Shaping a minibinder against a peptidase A2 domain protein

The binder covers a surface made mostly of β-strands, where aromatic and other nonpolar side chains lie among arginines and acidic residues. That surface belongs to a peptidase A2 domain-containing protein from Bacteria division TA06, and the binder is a helical miniprotein of 76 residues.

Target sequence: MKIKGYFHWDGSACLDVMVELPETRVRRAVSFVVDTGVLRTIISERDALKLGVEFESIARMEEGMLGIGGFADTYYVEDAILSFFSEEHRRYEERLDRIFISRQADLPDEIKNQIPSLLGRDVINKMALVVDKRRELVALTDEALDI

Starting binder: EITIDELMDIIREFIDDMDDEDAEDIEMLQELLEYLENNNSDDAIDALADHMGDDDNEAMFKIFSLLLDLRNNERR

A model of the two together, with the target as the first chain:
């Protein structure tokens, strides 16, 4: 199984994922930036709003000593269904017990709309990640790699 | 890399192969054509995602993948 992504014009490696939140009963395609530096997959405010999230109705993380990554409020919902599309047009489903959602309420909408959702190690580490700009290749695969 | 005109032709071919029992799928595909006529691939993607549900329809799945490819050409 090979799930192909793409490079964004800014060089980011991206994967399209159909996200379903049982909390909102909404399904949307979300374009994630693949980020091996992030432990947990996190949905941006822009993408969360498309998924029908109402921030007043979902759980908020208590702010800790988080000077890293700025001043975003972090929320979460229980259960998320991530559907990936293989090159053979097959659905691969990954279920997360909890998915995190960032909110930058103090930023103007123009800036917030540029903040991407991040696919973290909680999903990435389940397969082999290939990022090869020279071949224009972004992929997640469970197949043997010929390195 | 697929163009918008090529994707619209593919969608029309699927509609032509469908019959009256596929009415909801035909209506969805006709809606996608309208979004694509207006260069609105984002709304097309969202509408089809809602339509697909839990069922795997090979035609819808192929069209969904092609819609993503079309949009991603704009982001490269």
């Amino acid at each position: 199984m090979k799930i192909k992504g793409y490079f964004h014009w800014d060089g980011s490696a991206c994967l399209d994922v159909m996200v379903e939140l049982p909390e909102t009963r909404v399904r949307r395609a979300v374009s994630f930036v693949v980020d091996t530096g992030v432990l947990r997959t996190i949905i941006s405010e822009r993408d969360a709003l498309k998924l029908g999230v109402e921030f007043e109705s979902i759980a908020r993380m208590e702010e800790g000593m988080l000077g890293i990554g700025g001043f975003a409020d972090t929320y979460y919902v229980e259960d998320a269904i991530l559907s990936f599309f293989s090159e053979e047009h097959r659905r691969y489903e990954e279920r997360l017990d909890r998915i995190f959602i960032s909110r930058q309420a103090d930023l103007p909408d123009e800036i917030k709309n540029q903040i991407p959702s991040l696919l973290g190690r909680d999903v990435i580490n389940k397969m082999a990640l290939v990022v090869d700009k020279r071949r224009e290749l972004v992929a997640l695969t469970d197949e043997a790699l010929d390195i | 890399e697929i163009t918008i005109d090529e994707l619209m032709d593919i969608i029309r071919e699927f509609i032509d192969d469908m019959d009256d029992e596929d009415a909801e799928d035909i209506e969805m595909l006709q809606e996608l054509l309208e979004y694509l006529e207006n260069n609105n691939s984002d709304d097309a993607i969202d509408a089809l995602a809602d339509h697909m549900g839990d069922d795997d329809n090979e035609a819808m799945f192929k069209i969904f993948s092609l819609l993503l490819d079309l949009r991603n050409n704009e982001r490269r």

All structures and outcomes here come from computer models, and none has been checked in the laboratory. Each candidate carries one or more binder mutations and is compared with the reference, the best design up to that point.

1. Q: What does I45->F/D54->E/R75->K do to the starting design? A: It underperforms badly in silico. F45 packs against target A29, and loop residue 54 moves away from the like-charged target E20. In helix 4, K75 gains a salt bridge to target D16 but gives up the arginine's hydrogen bond to target Y6, packing on H8 and backbone bond with W9. Those losses may matter, though the three mutations cannot be separated.

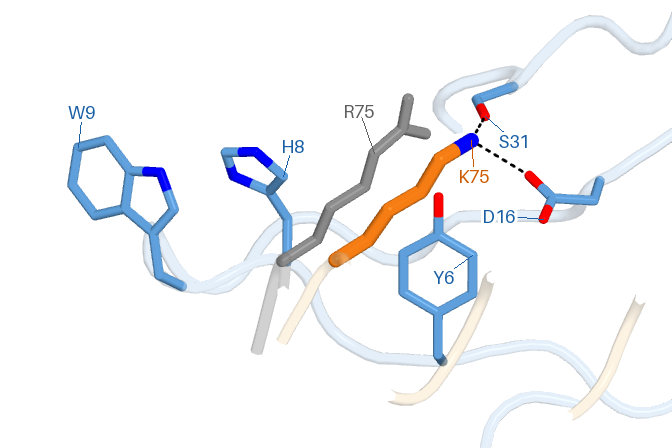
R75->K beside target Y6, H8, W9, D16 and S31, with the old side chain gray, the new one orange and target residues blue. These views use one predicted model apiece and draw its polar contacts as dashes; only those that persist from model to model count as bonds in the text.

2. Q: How does N72->G, in helix 4, fare? A: It gives a better predicted binder, which becomes the reference. The asparagine packs on target Y6 and hydrogen-bonds to target D16, whereas glycine only grazes Y6. Elsewhere, binder S65 settles against target H89 as binder F61 leaves it. The contacts do not readily explain the gain, but the asparagine's interactions appear dispensable.

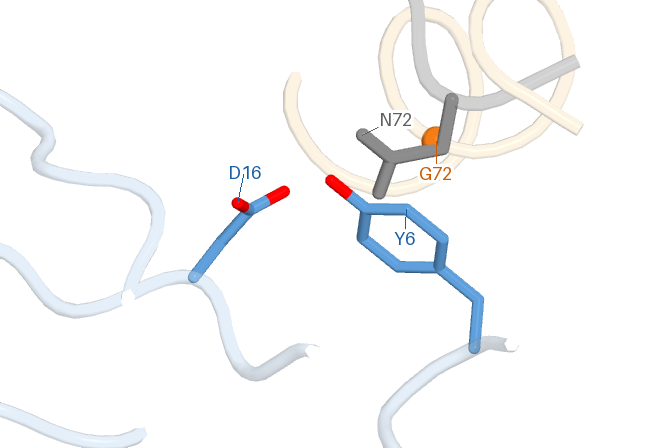
N72->G with target Y6 and D16.

3. Q: What about F61->E/L68->H, both in helix 4? A: The pair is predicted to be very harmful. E61 still touches target F85 and trades packing on target R91 for a salt bridge. H68 reaches target Y6 and L15 and hydrogen-bonds to D16 and the K4 backbone, where leucine simply rests on D16. The new bonds may not repay the cost of burying polar groups.

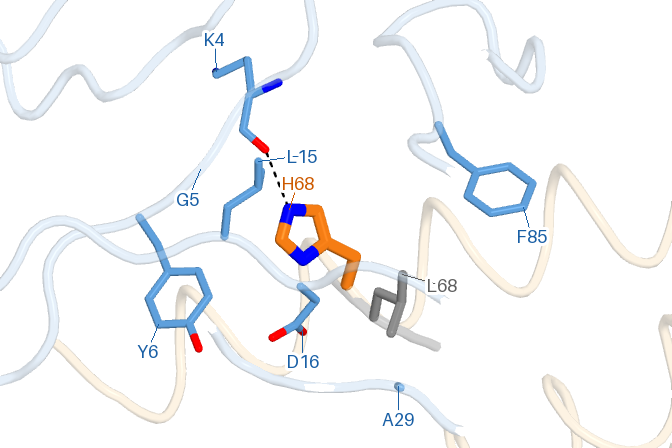
L68->H among target K4, Y6, L15 and D16.

4. Q: What follows from A49->R, in helix 3? A: The candidate is a far poorer predicted binder. Alanine lies against target R27 and bonds to it through the backbone; with arginine, the model cannot place the binder reliably. A long, positive side chain probably lacks room here and sits badly beside the target's own arginines.

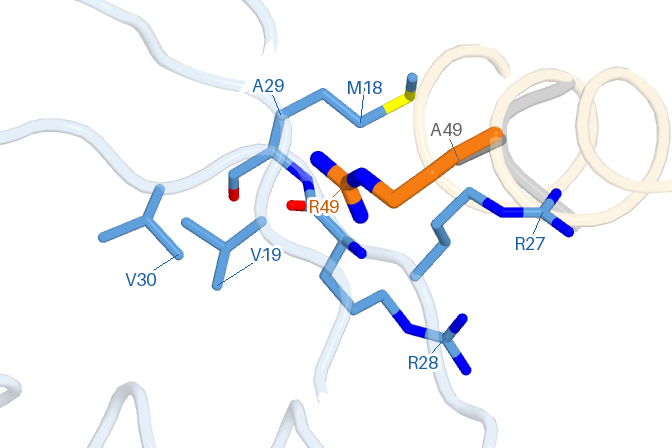
A49->R laid onto the reference pose, near target M18, R27, R28 and A29.

5. Q: Where does D50->Q/F61->V lead? A: It outperforms the reference by a wide margin in silico, and both mutations are kept. In helix 3, Q50 exchanges the aspartate's salt bridge with target R28 for a hydrogen bond, and also bonds to the backbone of target R25 and R27. Glutamine's reach and its ability to donate hydrogen bonds plausibly suit this strand. The smaller V61 retains packing on target F85 and R91 and adds R90. Either mutation, or both, could be responsible.

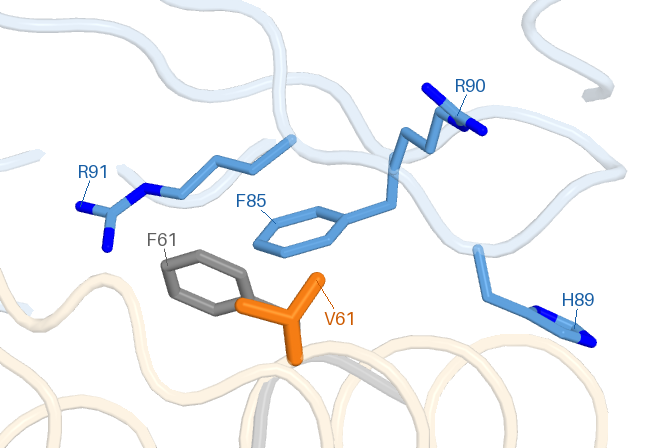
F61->V with target F85, H89, R90 and R91.

6. Q: How does E58->P/V61->D compare? A: It is predicted to be harmless but no help, so the reference stands. Position 58 in helix 4 has no lasting contact with the target as either residue. D61 packs on target F85 and R91 and forms a salt bridge with R91, while losing R90. Position 61 apparently need not be hydrophobic.

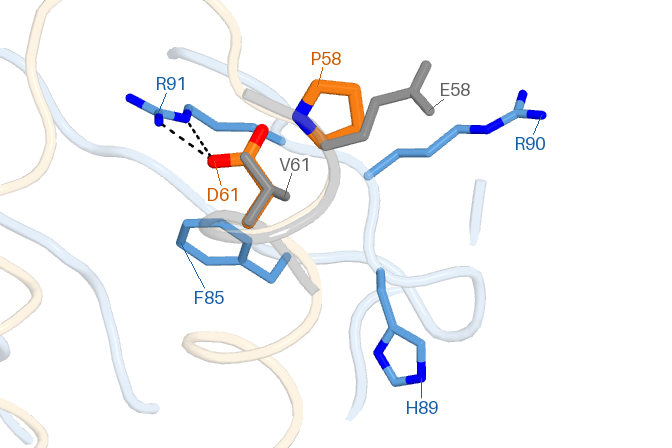
V61->D and E58->P with target F85, H89, R90 and R91.

7. Q: What comes of Q30->H/I45->T/V61->N? A: This candidate outperforms in silico and is the new reference. Position 30 in helix 2 stays off the interface, position 45 still only brushes target A29, and N61 keeps target F85 and R91 but not R90. Binder D46 gains a bond to the target A29 backbone, and binder M52 engages target M18 and R27. Helix 3 and the following loop may sit more snugly, though no single mutation can be credited.

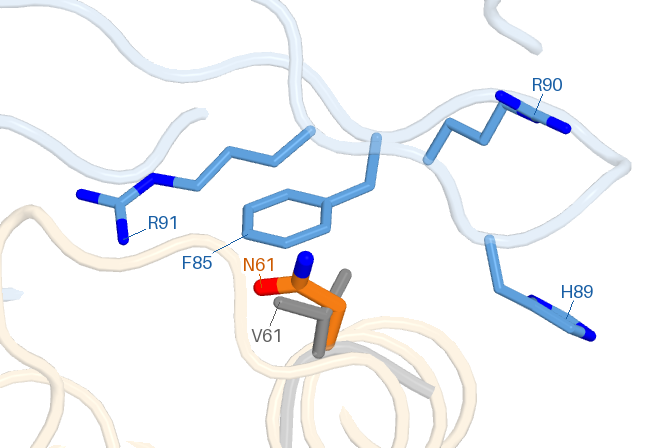
V61->N with target F85, H89, R90 and R91.

8. Q: And Q50->N/M52->I/R71->Q? A: The result is a poorer predicted binder. The shorter N50 no longer reaches the target R25 backbone. Branched I52 loses the methionine's packing on target M18 and F85. In helix 4, Q71 gives up the salt bridge to target D16 and the hydrogen bond to S31. Each shortens a side chain that reaches the target, so any could contribute.

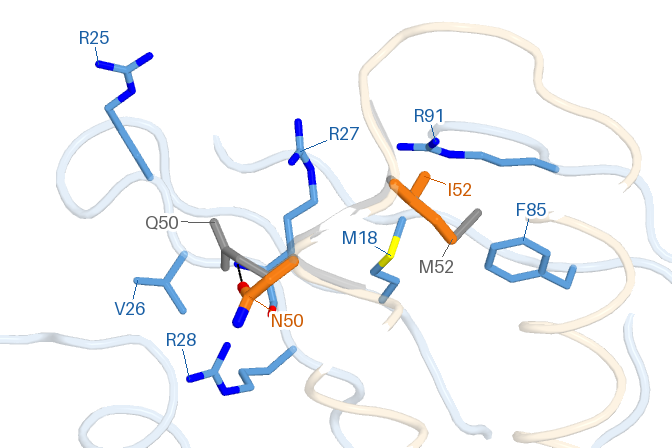
Q50->N and M52->I with target M18, R25, R27, R28 and F85.

9. Q: Does S41->T/R76->Q change the prediction? A: The candidate runs level with the reference in silico and is not adopted. Position 41 in helix 3 makes no persistent target contact. At the binder's C-terminus, glutamine packs on target Y6 as arginine does, suggesting that this contact does not depend on charge.

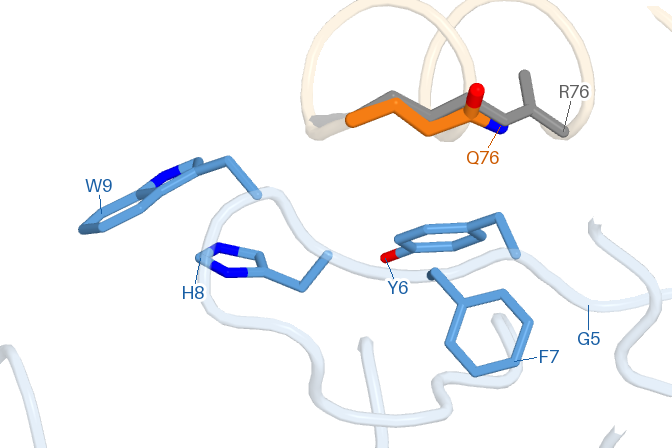
R76->Q beside target Y6, H8 and W9.

10. Q: What is the effect of A49->P/N61->P/F64->Y? A: It is predicted to be severely harmful. P49 retains the alanine's contacts, P61 loses target R91, and Y64 in helix 4 adds target A29 to its packing on M18 and F85. Binder D46 loses its bond to the target A29 backbone and switches its salt bridge from target K50 to R28. Proline lacks the amide hydrogen a helix uses, so strain in helices 3 and 4 is plausible, although the tyrosine may also contribute.

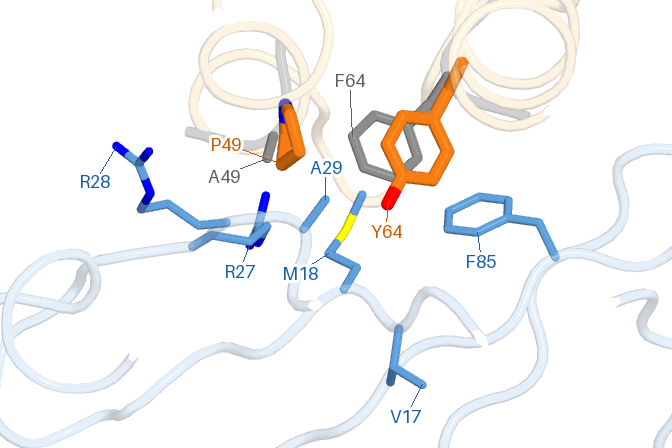
A49->P and F64->Y with target M18, R27, R28, A29 and F85.

11. Q: How does the binder take A49->I/S65->H/R76->V? A: It underperforms heavily in silico. I49 extends its packing to target A29, H65 in helix 4 adds a bond to the target S86 backbone, and V76 lets go of target Y6. Meanwhile, binder D46 loses its links to target A29 and K50, and binder Q50 its bond to target R25. Extra bulk at 49 may displace these neighbours, but the other mutations leave the cause uncertain.

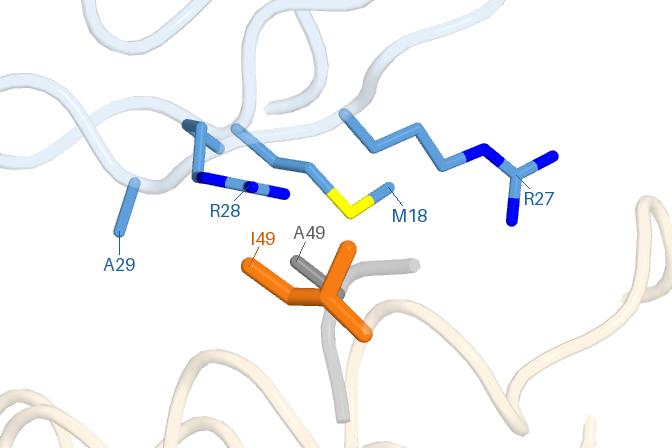
A49->I with target M18, R27, R28 and A29.

12. Q: What happens with M52->Q/F64->V/G72->I? A: Predicted binding is much poorer. Q52 loses the methionine's packing on target M18 and F85 and its backbone bond to R27. V64 keeps target F85 but falls short of M18, while I72 gains packing on target Y6. Positions 52 and 64 both withdraw from the same nonpolar patch, a likely though unproven source of the decline.

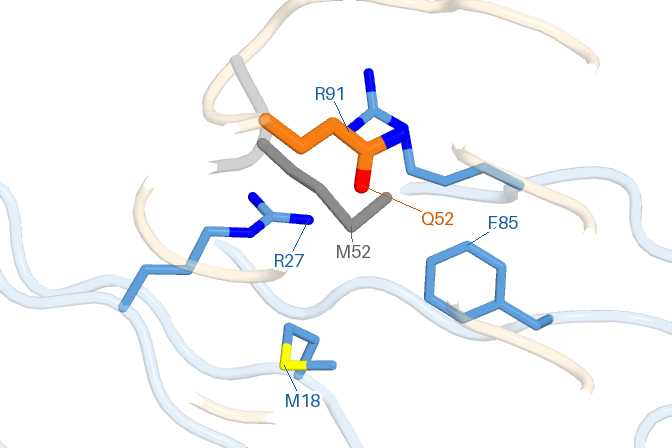
M52->Q with target M18, R27, F85 and R91.

13. Q: How does N61->M/R75->W perform? A: It is a poorer predicted binder. M61 adds target R90 to its packing on F85 and R91. W75 adds target H8 while keeping Y6 and the backbone bond with W9. The contacts offer no clear reason for the drop, and here more packing does not mean a better prediction.

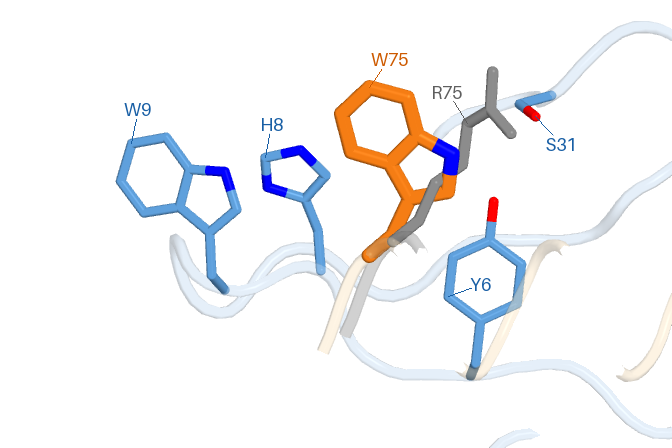
R75->W with target Y6, H8, W9 and S31.

14. Q: What does N40->M/N61->D bring? A: It is predicted to be neutral, leaving the reference in place. Loop position 40 stays clear of the target. D61 again forms a salt bridge with target R91, while binder D46 loses its links to target A29 and K50. As in candidate 6, this charge pair comes with no net benefit.

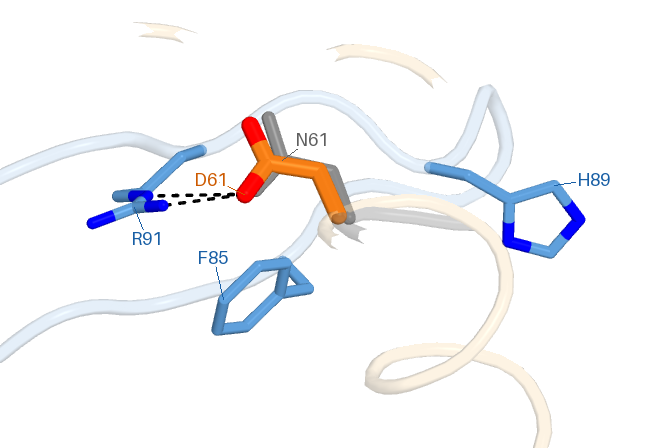
N61->D with target F85, H89 and R91.

15. Q: What does R76->Q do on its own? A: It is predicted to be harmless, with no gain to carry forward. Glutamine takes over the packing on target Y6, and the rest of the interface is undisturbed. This supports the reading of candidate 9: the terminal side chain's positive charge is dispensable.

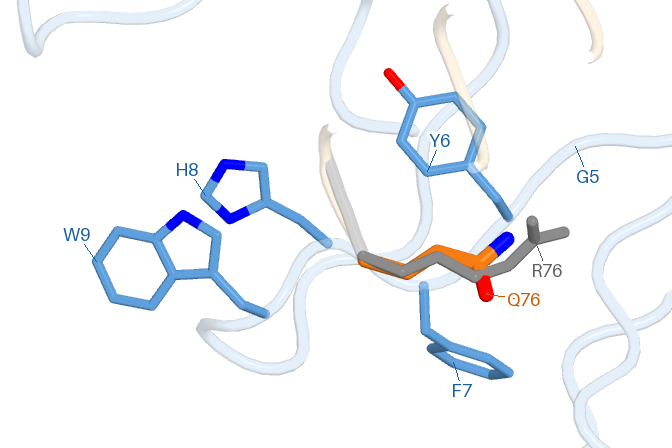
R76->Q with target G5, Y6, F7, H8 and W9.

16. Q: What about G53->S, in the loop between helices 3 and 4? A: It matches the reference in silico and is set aside. The bond to target R91 uses the binder's backbone, so serine preserves it. Binder D54 gains a salt bridge to target R27, while binder Q50 loses its backbone bond to R27 and binder M52 leaves target M18. These changes may roughly cancel.

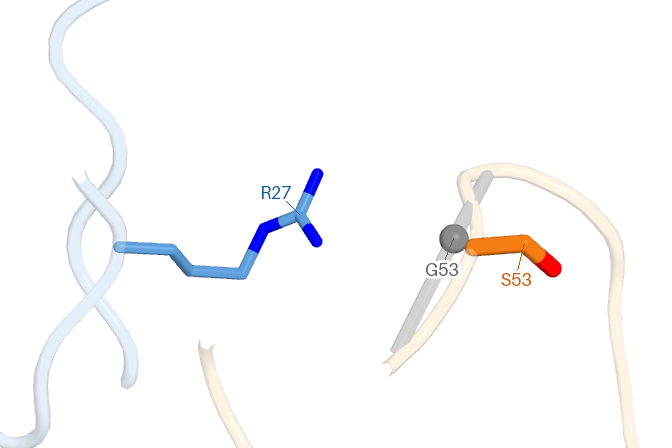
G53->S with target R27.

17. Q: How does A49->R/K62->T/G72->Y fare? A: It underperforms drastically in silico, and the binder docks differently. R49 abandons target M18, R27 and R28 for Y6 and a salt bridge with D16. Position 62 in helix 4 leaves target H89 and merely skims R28, while Y72 lands on target F85 and R91. Given candidate 4, the arginine alone could account for losing the original pose.

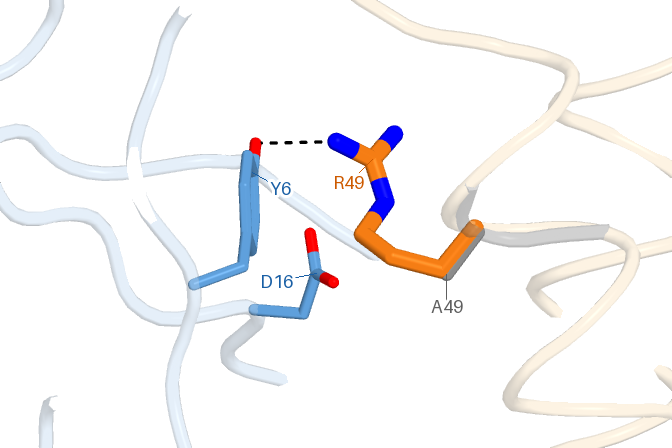
A49->R with target Y6 and D16, the reference binder laid onto the candidate's pose.

18. Q: What does R76->W do? A: It is predicted to be harmful. Tryptophan leaves target Y6 to pack on H8 and W9. Binder R75 loses its backbone bond with target W9, and packing is lost between binder R71 and target D16 and between binder M52 and target M18. The large ring seems to pull the C-terminus out of the position that arginine and glutamine both allow.

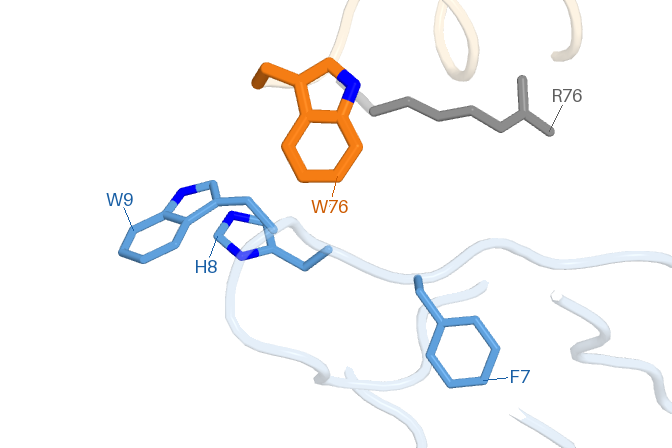
R76->W with target F7, H8 and W9, the reference binder laid onto the candidate's pose.

The best design overall is candidate 7, which carries Q30->H/I45->T/D50->Q/F61->N/N72->G relative to the start. It is a far better predicted binder than the starting design, and its interface is modelled with confidence.

Final binder: EITIDELMDIIREFIDDMDDEDAEDIEMLHELLEYLENNNSDDATDALAQHMGDDDNEAMNKIFSLLLDLRGNERR

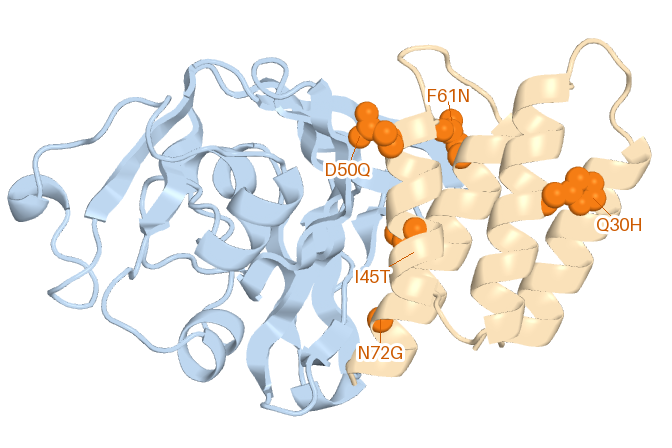
The final complex, with the target pale blue, the binder pale orange and side chains that differ from the start as orange spheres.

So what does this target want? Along the target strand from R25 to A29, the predictions favor a close fit with hydrogen bonds to the backbone. Binder A49 is best kept small, Q50 supplies a long, neutral amide, and D46 bonds to target A29 while pairing with target K50. Over target M18 and F85, they favor sizeable nonpolar side chains, binder M52 and F64. Near target R91, a compact residue such as asparagine serves at binder position 61, and binder S65 adds a hydrogen bond to target H89.

Toward the C-terminus, the favored design keeps L68 and R71 against target D16, glycine at 72, and R75 on target Y6 with its backbone bonded to W9. Arginine or glutamine does equally well at 76. Several of these preferences rest on mutations made together and are therefore tentative. The clearest things to avoid are arginine at 49 and tryptophan at 76; other bulk at 49 and prolines at the helical contact positions are also suspect. An extra salt bridge or more packing is not enough, in these predictions, to make a better binder.